# Mutating a nanobody against a putative pre-16S rRNA nuclease

The target is a putative pre-16S rRNA nuclease from the Patescibacteria group.

Target sequence: MNILGIDYGTKNIGLAINNDTEIAFPFRSISAGENAVEEIKDVCDEEMIDEIVLGMPTKMNRSQGTLAEEIKEFAEKLKEEINLPLEFEDELLSSEMTKKMMEDYSGKYDKDAVEAAVILQTFLDKNV

Starting nanobody, numbered sequentially along the chain: QVKLEESGGGSVQTGGSLRLTCAASGRTLMINTMGWFRQAPGKEREFVSGINWYDGSTGYADSVKGRFTISRDNAKNTVDLQMNSLKPEDTAIYYCAASRVITVDLELEDIDYWGQGTQVTVSS

Structure prediction before any mutation:
Amino acid sequence: MNILGIDYGTKNIGLAINNDTEIAFPFRSISAGENAVEEIKDVCDEEMIDEIVLGMPTKMNRSQGTLAEEIKEFAEKLKEEINLPLEFEDELLSSEMTKKMMEDYSGKYDKDAVEAAVILQTFLDKNV
Amino acid sequence: QVKLEESGGGSVQTGGSLRLTCAASGRTLMINTMGWFRQAPGKEREFVSGINWYDGSTGYADSVKGRFTISRDNAKNTVDLQMNSLKPEDTAIYYCAASRVITVDLELEDIDYWGQGTQVTVSS
């Protein structure tokens, strides 16, 4: 099963894939904007993605409520255009637990793609 | 799978030029950086040049700066290495390399895929 992990941001969107394994890898980032959903559709087609996992900040900090609304809107656009199953993953818990793993990349990988890989890896680990 | 196929190798005199091409096929959207390494007889494989596939940034080994130019063609999934002002010390097998890292100053441990190599020979 090929799964696309997405770390949504207002400027950049990180992407990660597992390549039919239990291990998530950073893919790349794209610009958030009018073409983002189309670019993600192209990735899904080229990489034969079966399912999308989208990070969702659920921390009780008040400043993240607006981002959560943007992510929900983005998810609806993805569902409309790509026609793949979409699951949410709690970005906050996975970020804290696996943030040390991100340090191992040493700046060789796209930072937003690494964050997406953390999200996807957390999803993969829960569904083993 | 990503497959890398080199072409354009051969023999030239000192001061000559060659252009190497690497064609990538397969699941190429996974690749962020492509580049070239070379290996002279009895020596370790060494970095020559790299290019970020998406933003076009480039890196070069000091020994080739100003003489070699790396470029890409996204439509053809190719990367070229234009080699000018060739010297006998440029004689080596040149390998195309591809990586998921974004850095253009590639290390051997960064490489996910290798080509089979093409011989470049520069005579005195």
């Amino acid at each position: 099963m090929n799964i696309l992990g997405i770390d949504y941001g207002t400027k950049n969107i990180g992407l990660a894939i597992n390549n039919d394994t239990e291990i998530a890898f950073p893919f790349r980032s794209i610009s958030a904007g009018e073409n983002a959903v189309e670019e993600i559709k192209d990735v899904c087609d080229e990489e034969m993605i079966d399912e999308i996992v989208l990070g969702m900040p659920t921390k009780m900090n008040r400043s993240q409520g607006t981002l959560a609304e943007e992510i929900k809107e983005f998810a609806e656009k993805l569902k409309e255009e790509i026609n793949l199953p979409l699951e949410f993953e709690d970005e906050l818990l996975s970020s804290e637990m696996t943030k040390k793993m991100m340090e191992d990349y040493s700046g060789k990988y796209d930072k937003d793609a690494v964050e997406a890989a953390v999200i996807l890896q957390t999803f993969l680990d829960k569904n083993v | 799978q990503v497959k890398l196929e080199e072409s354009g190798g051969g023999s030239v005199q000192t001061g000559g030029s060659l252009r190497l091409t690497c064609a990538a096929s397969g699941r190429t959207l996974m690749i962020n950086t492509m580049g070239w390494f070379r290996q002279a007889p009895g020596k370790e494989r060494e970095f020559v040049s790299g290019i970020n596939w998406y933003d076009g940034s480039t890196g070069y080994a000091d020994s080739v700066k100003g003489r070699f130019t790396i470029s890409r063609d996204n439509a053809k999934n190719t990367v070229d290495l234009q080699m000018n002002s060739l010297k006998p010390e440029d004689t080596a097998i040149y390998y195309c390399a591809a990586s998921r890292v974004i850095t253009v100053d590639l290390e051997l441990e960064d490489i996910d895929y290798w080509g089979q190599g093409t011989q470049v020979t520069v005579s005195s």

Every structure and outcome described here comes from computation rather than from experiment.

## Step 1: p.Arg27Gly

Arg27, in the binder's CDR1, forms a salt bridge with Glu47 on a target helix. With p.Arg27Gly, the binder is a weaker predicted hit than the starting design, which remains the incumbent, the best design so far. The variant has no reliable pose. Glycine removes the positive charge, so the missing salt bridge is a likely cause.

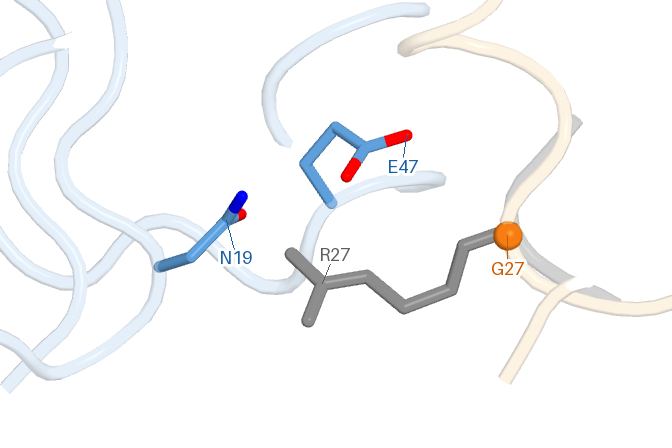
The p.Arg27Gly variant is laid onto the earlier pose near target Asn19 and Glu47, with the old side chain gray, the new one orange and target residues blue. In every panel, a dashed line is a polar contact in that particular model; a bond that most other predictions lack is treated as absent in the text.

## Step 2: p.Asn32Trp

Binder Asn32, also in CDR1, hydrogen bonds to the backbone of Phe27 in a target strand. When p.Asn32Trp is introduced, the modelled complex is weaker, and the incumbent stays. The model cannot place this variant with confidence. A large indole ring probably cannot reproduce the bond made by a compact amide.

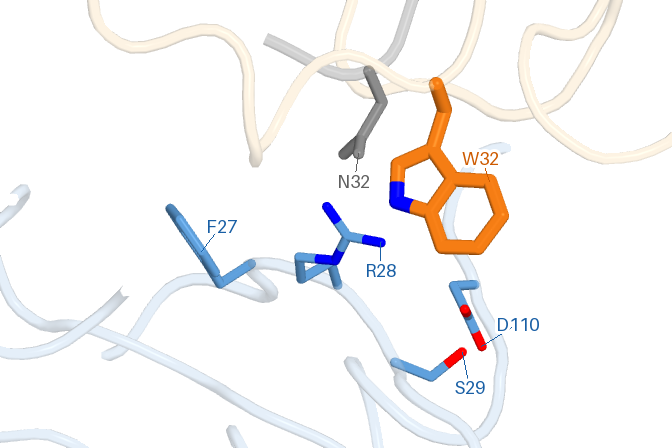
The p.Asn32Trp site is shown with target Phe27, Arg28, Ser29 and Asp110.

## Step 3: p.Glu109Gln

Glu109, in the binder's CDR3, only grazes target Lys108. The change to p.Glu109Gln leaves the predicted hold on the target neither tighter nor looser, and it is not adopted. Gln109 makes no lasting target contact. The original charge seems to contribute little from the edge of the interface.

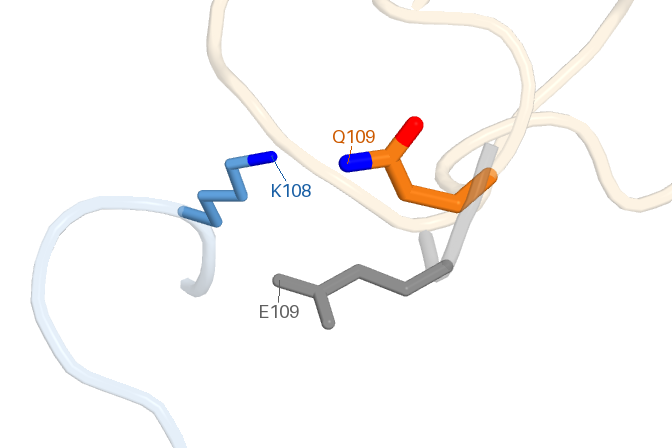
The p.Glu109Gln site is shown with target Lys108.

## Step 4: p.Ile111Val

Binder Ile111, in CDR3, has no consistent contact with the target. Shortening it through p.Ile111Val is expected to leave the binder about as potent as the incumbent, which is retained. Val111 likewise makes no steady contact, which probably explains the tolerance. Elsewhere, binder Tyr54 loses its hydrogen bond to target Arg28, at no evident cost.

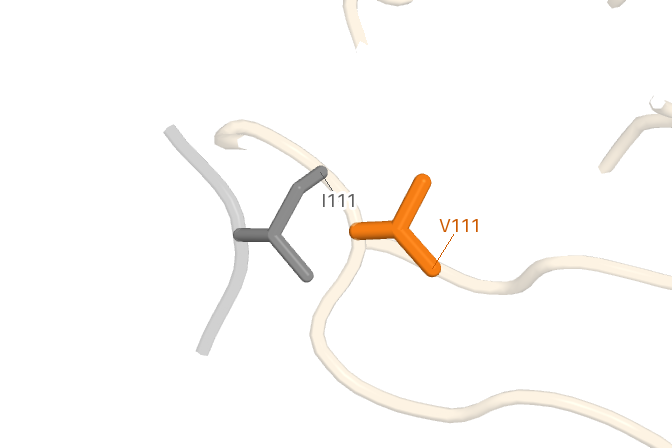
The p.Ile111Val site is shown with no target residue close enough to be drawn.

## Step 5: p.Asn32Ser

This step gives binder Asn32, which bonds to the backbone of target Phe27, a smaller polar side chain. In the prediction, p.Asn32Ser appears to impair binding, and asparagine is kept. No dependable pose emerges. Serine can hydrogen bond but may be too short to do so here. Taken with tryptophan, it suggests that the site needs asparagine's particular reach and geometry.

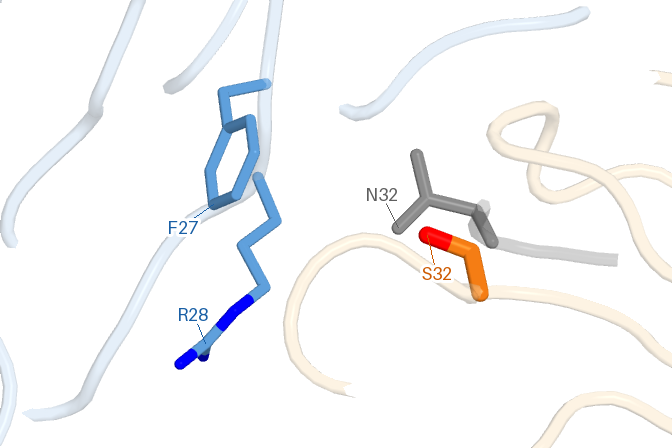
The p.Asn32Ser site is shown with target Phe27 and Arg28.

## Step 6: p.Met30Glu

Met30, in the binder's CDR1, rests against the ring of target Phe27. Modelled with the target, the p.Met30Glu variant is seemingly a weaker binder and is set aside. Its placement is uncertain. A carboxylate is costly to strip of water beside a nonpolar ring, and nearby target Glu47 may also repel it.

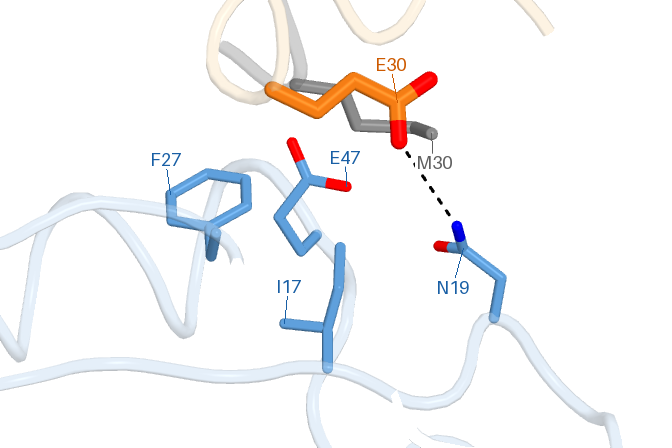
The p.Met30Glu site is shown with target Ile17, Asn19, Phe27 and Glu47.

## Step 7: p.Tyr54Pro and p.Arg100Pro

Binder Tyr54, in CDR2, lies against target Arg28 and hydrogen bonds to it, while binder Arg100, in CDR3, leans on target Phe25. With p.Tyr54Pro and p.Arg100Pro together, the binder is a weaker predicted hit than the incumbent, and neither is kept. No convincing pose is found. Proline lacks the reach of either side chain and may distort both loops, but the two effects cannot be separated.

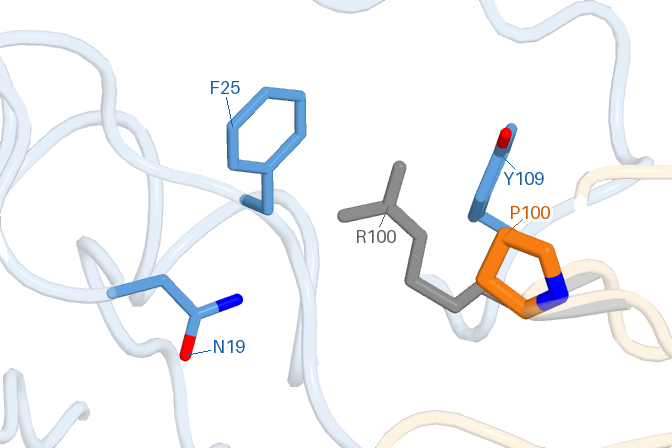
The p.Arg100Pro site is shown near target Asn19, Phe25 and Tyr109, with the variant laid onto the earlier pose.

## Step 8: p.Arg27Tyr and p.Leu29Arg

In CDR1, binder Arg27 pairs with target Glu47, and binder Leu29 sits against target Val43 and Glu46. When p.Arg27Tyr and p.Leu29Arg are introduced, the computed complex is weaker, so the incumbent stands. The binding arrangement is unresolved. Moving the positive charge two positions along apparently does not replace the original salt bridge, although either mutation could be responsible.

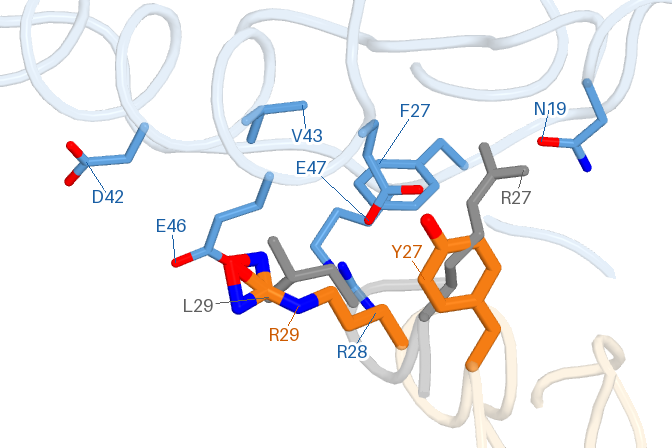
The p.Leu29Arg and p.Arg27Tyr sites are shown with target residues including Arg28, Val43, Glu46 and Glu47.

## Step 9: p.Asp110Thr

The binder's Asp110, in CDR3, lies against Lys108 in a target loop and forms a salt bridge with it. The change to p.Asp110Thr loosens the predicted hold on the target and is dropped. The variant lacks a trustworthy pose. Threonine is polar but neutral, so it probably cannot stand in for the lysine's charged partner.

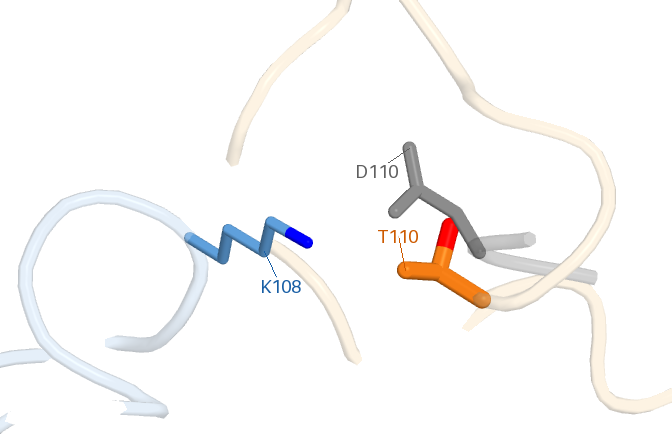
The binder's p.Asp110Thr site is shown with target Lys108.

## Step 10: p.Leu29Gly

Binder Leu29 contacts target Val43 and Glu46 through its side chain. Removing that side chain with p.Leu29Gly may render the binder more potent, according to the prediction, and this variant becomes the incumbent.

Gly29 hydrogen bonds through its backbone to target Arg28, while binder Arg100 loses contact with target Phe25. Glycine's small size and conformational freedom plausibly let CDR1 settle against the target strand, a gain that seems to outweigh the lost packing.

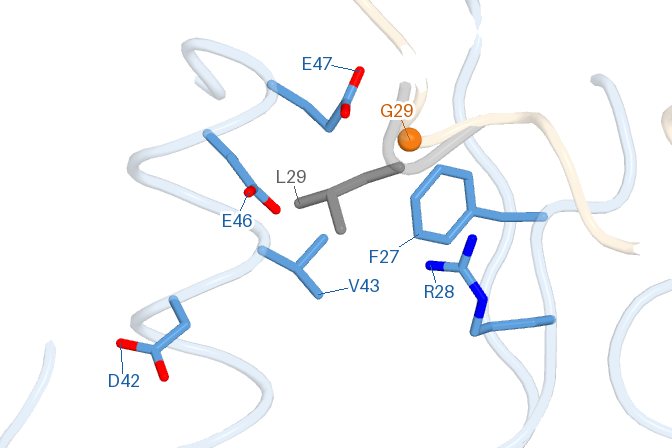
The p.Leu29Gly site is shown with target residues including Phe27, Arg28, Val43 and Glu46.

## Step 11: p.Gly29Tyr

The incumbent's Gly29 uses its backbone to bond with target Arg28. In the model, p.Gly29Tyr appears to impair binding severely, and glycine stays. The variant cannot be positioned reliably. An aromatic ring probably obstructs the close backbone approach, in keeping with glycine's advantage over leucine.

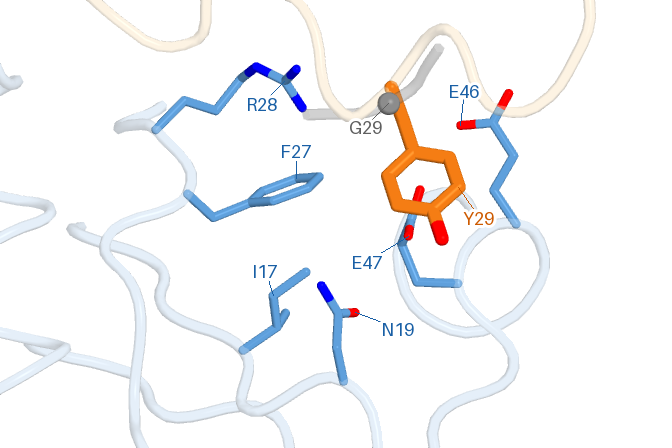
The p.Gly29Tyr variant is laid onto the earlier pose near target Phe27, Arg28, Glu46 and Glu47.

## Step 12: p.Met30Pro and p.Ile102Trp

Binder Met30 now touches target Ile17 and Phe27. Binder Ile102, in CDR3, contacts target Tyr109 and Asp110 and shares a backbone-to-backbone hydrogen bond with target Lys108. Modelled in the complex, the variant with p.Met30Pro and p.Ile102Trp is seemingly a stronger binder, and both mutations enter the incumbent.

Pro30 keeps only the Phe27 contact. Trp102 preserves isoleucine's interactions and also reaches target Arg28. Binder Arg100 returns to target Phe25, and binder Thr103 gains a backbone bond with target Lys108. Proline may stiffen CDR1 while staying uncharged, unlike glutamate, and tryptophan may add useful surface, but neither can be credited alone.

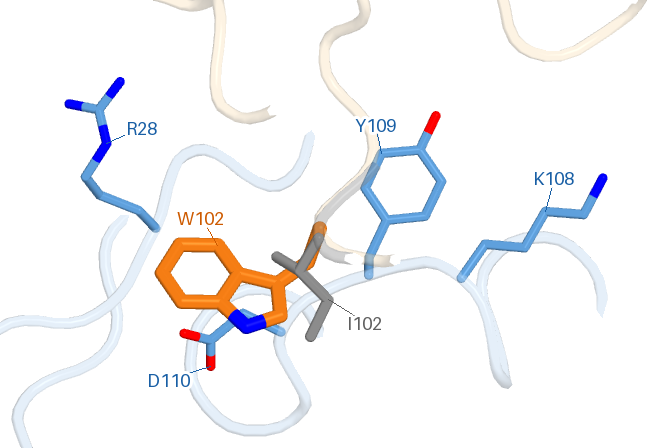
The p.Ile102Trp site is shown with target Arg28, Lys108, Tyr109 and Asp110.

## Step 13: p.Thr103Gly

Binder Thr103, in CDR3, nestles against target Lys108, and their backbones hydrogen bond. With p.Thr103Gly, the binder is a weaker predicted hit than the incumbent, which keeps threonine. Gly103 merely brushes the lysine, and the backbone bond is gone. Threonine's branched side chain probably both supplies packing and holds the backbone in a suitable shape.

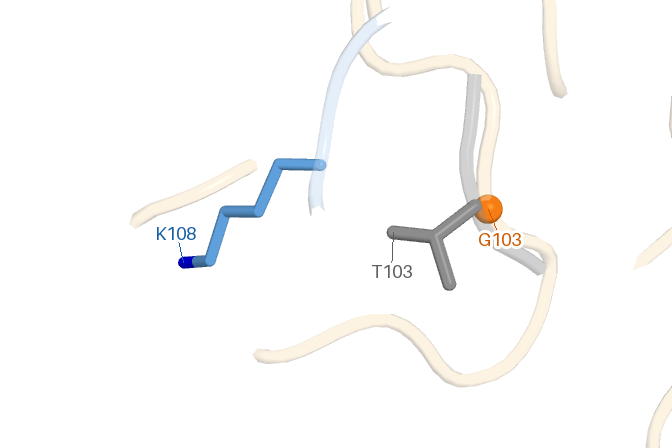
The p.Thr103Gly site is shown with target Lys108.

## Step 14: p.Arg100Tyr and p.Asp110Tyr

Binder Arg100 rests on target Phe25, and binder Asp110 makes its salt bridge with target Lys108. When p.Arg100Tyr and p.Asp110Tyr are introduced, the predicted complex is much weaker, and both are discarded. No credible pose remains. Losing the salt bridge probably contributes, as with threonine at 110, and the rings may crowd CDR3, but each mutation's share is unknown.

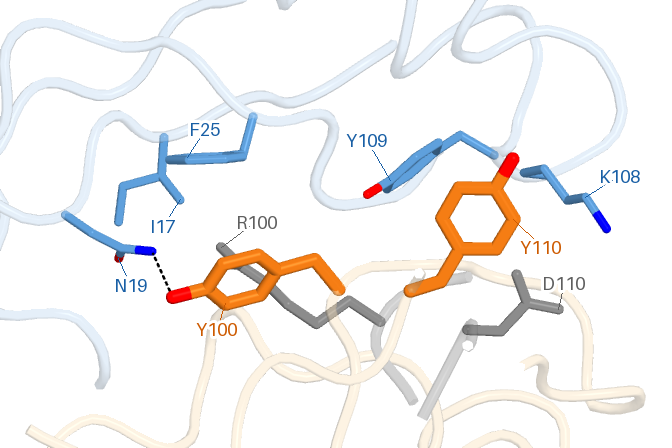
The p.Arg100Tyr and p.Asp110Tyr sites are shown with target residues including Phe25, Lys108 and Tyr109.

## Step 15: p.Trp102Thr

Binder Trp102 contacts target Arg28, Tyr109 and Asp110, and its backbone bonds to that of target Lys108. The change to p.Trp102Thr tightens the predicted hold on the target, making this variant the incumbent.

Thr102 keeps all those interactions and adds hydrogen bonds to the backbones of target Lys108 and Asp110, and to that aspartate's side chain. Binder Pro30 shifts from target Phe27 to Glu47, binder Asn32 now packs against target Arg28, and binder Arg100 leaves target Phe25. A small hydroxyl-bearing residue likely satisfies polar groups in this loop that isoleucine and tryptophan only cover.

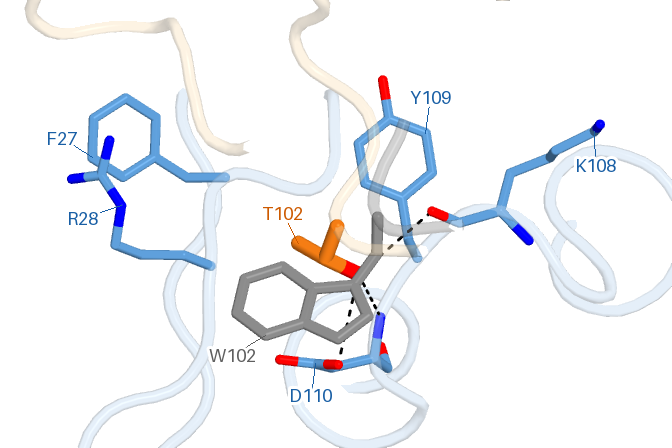
The p.Trp102Thr site is shown with target Phe27, Arg28, Lys108, Tyr109 and Asp110.

## Step 16: p.Val101Glu

Binder Val101, in CDR3, fits against target Lys108 and Tyr109. The p.Val101Glu mutation is predicted to render the binder far less potent than the incumbent, so valine remains. The model settles on no clear pose. Although a lysine is close, valine probably touches its hydrocarbon stem and the tyrosine ring, surfaces poorly suited to a carboxylate.

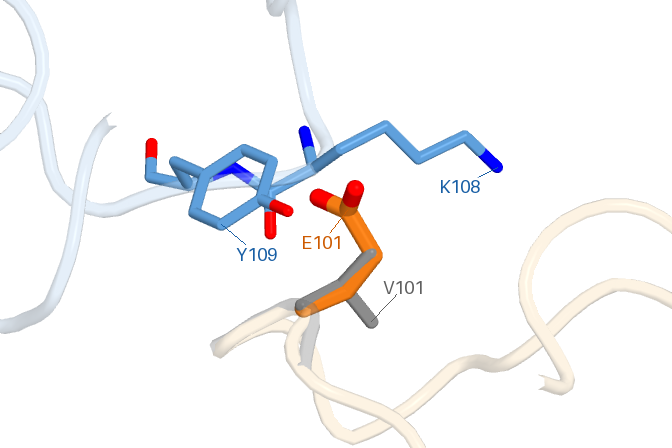
The p.Val101Glu variant is laid onto the earlier pose beside target Lys108 and Tyr109.

## Step 17: p.Asp110Leu

Binder Asp110 offers target Lys108 both packing and an opposite charge. By computation, p.Asp110Leu appears to impair binding, and the incumbent is unchanged. Leu110 still lies against the lysine, but its salt bridge is lost, as is the one from binder Glu107 to the same residue. Packing alone seems insufficient, consistent with the other neutral replacements here.

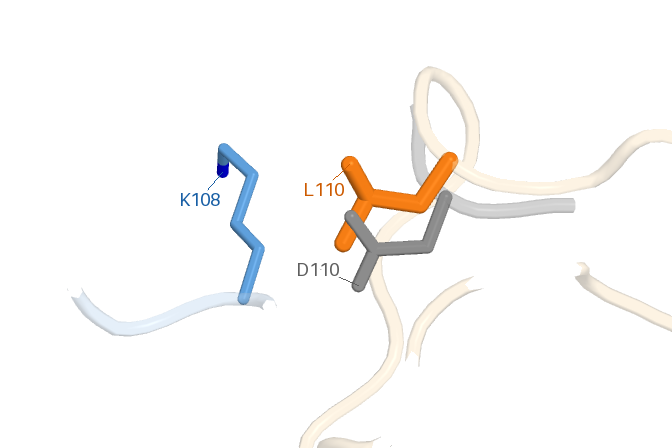
The binder's p.Asp110Leu site is shown with target Lys108.

## The resulting design

The best design overall is the incumbent from step 15, carrying p.Leu29Gly, p.Met30Pro and p.Ile102Thr relative to the start. It is predicted to bind far better than the starting nanobody, although its modelled interface is only moderately certain.

Final sequence: QVKLEESGGGSVQTGGSLRLTCAASGRTGPINTMGWFRQAPGKEREFVSGINWYDGSTGYADSVKGRFTISRDNAKNTVDLQMNSLKPEDTAIYYCAASRVTTVDLELEDIDYWGQGTQVTVSS

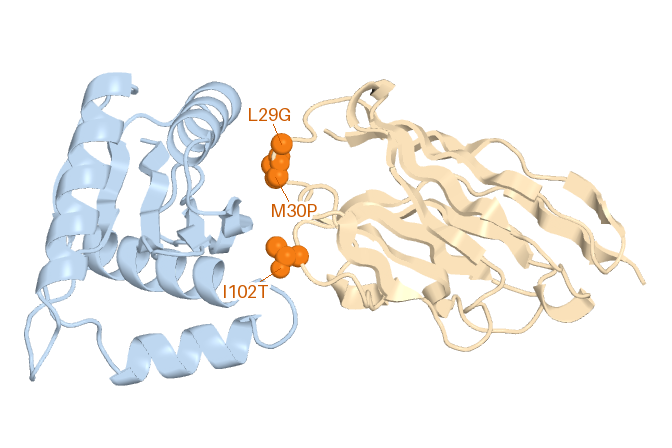
The whole final complex is shown with the target pale blue, the binder pale orange and the side chains that differ from the start as orange spheres.

## What the target wants from a binder

At the target's Phe27–Arg28 strand and neighboring Glu47, the predictions favor a close-fitting CDR1. Binder position 27 prefers a positive side chain for the salt bridge, 29 a glycine whose backbone can reach Arg28, and 32 an asparagine to bond with the strand. Uncharged proline is accommodated at 30, though never tested alone, and binder Tyr54 also contacts target Arg28.

At the target loop from Gly107 to Asp110, they favor a small nonpolar residue at binder position 101, threonine at 102 for hydrogen bonding, and threonine at 103 to support backbone pairing. Acidic side chains at binder 107 and 110 engage target Lys108, while conservative changes at 109 and 111 matter little.

The predictions disfavor bulk at binder positions 29 and 32, shortening Asn32, negative charge at 30 or 101, glycine at 103, and loss of the charge at 27 or 110.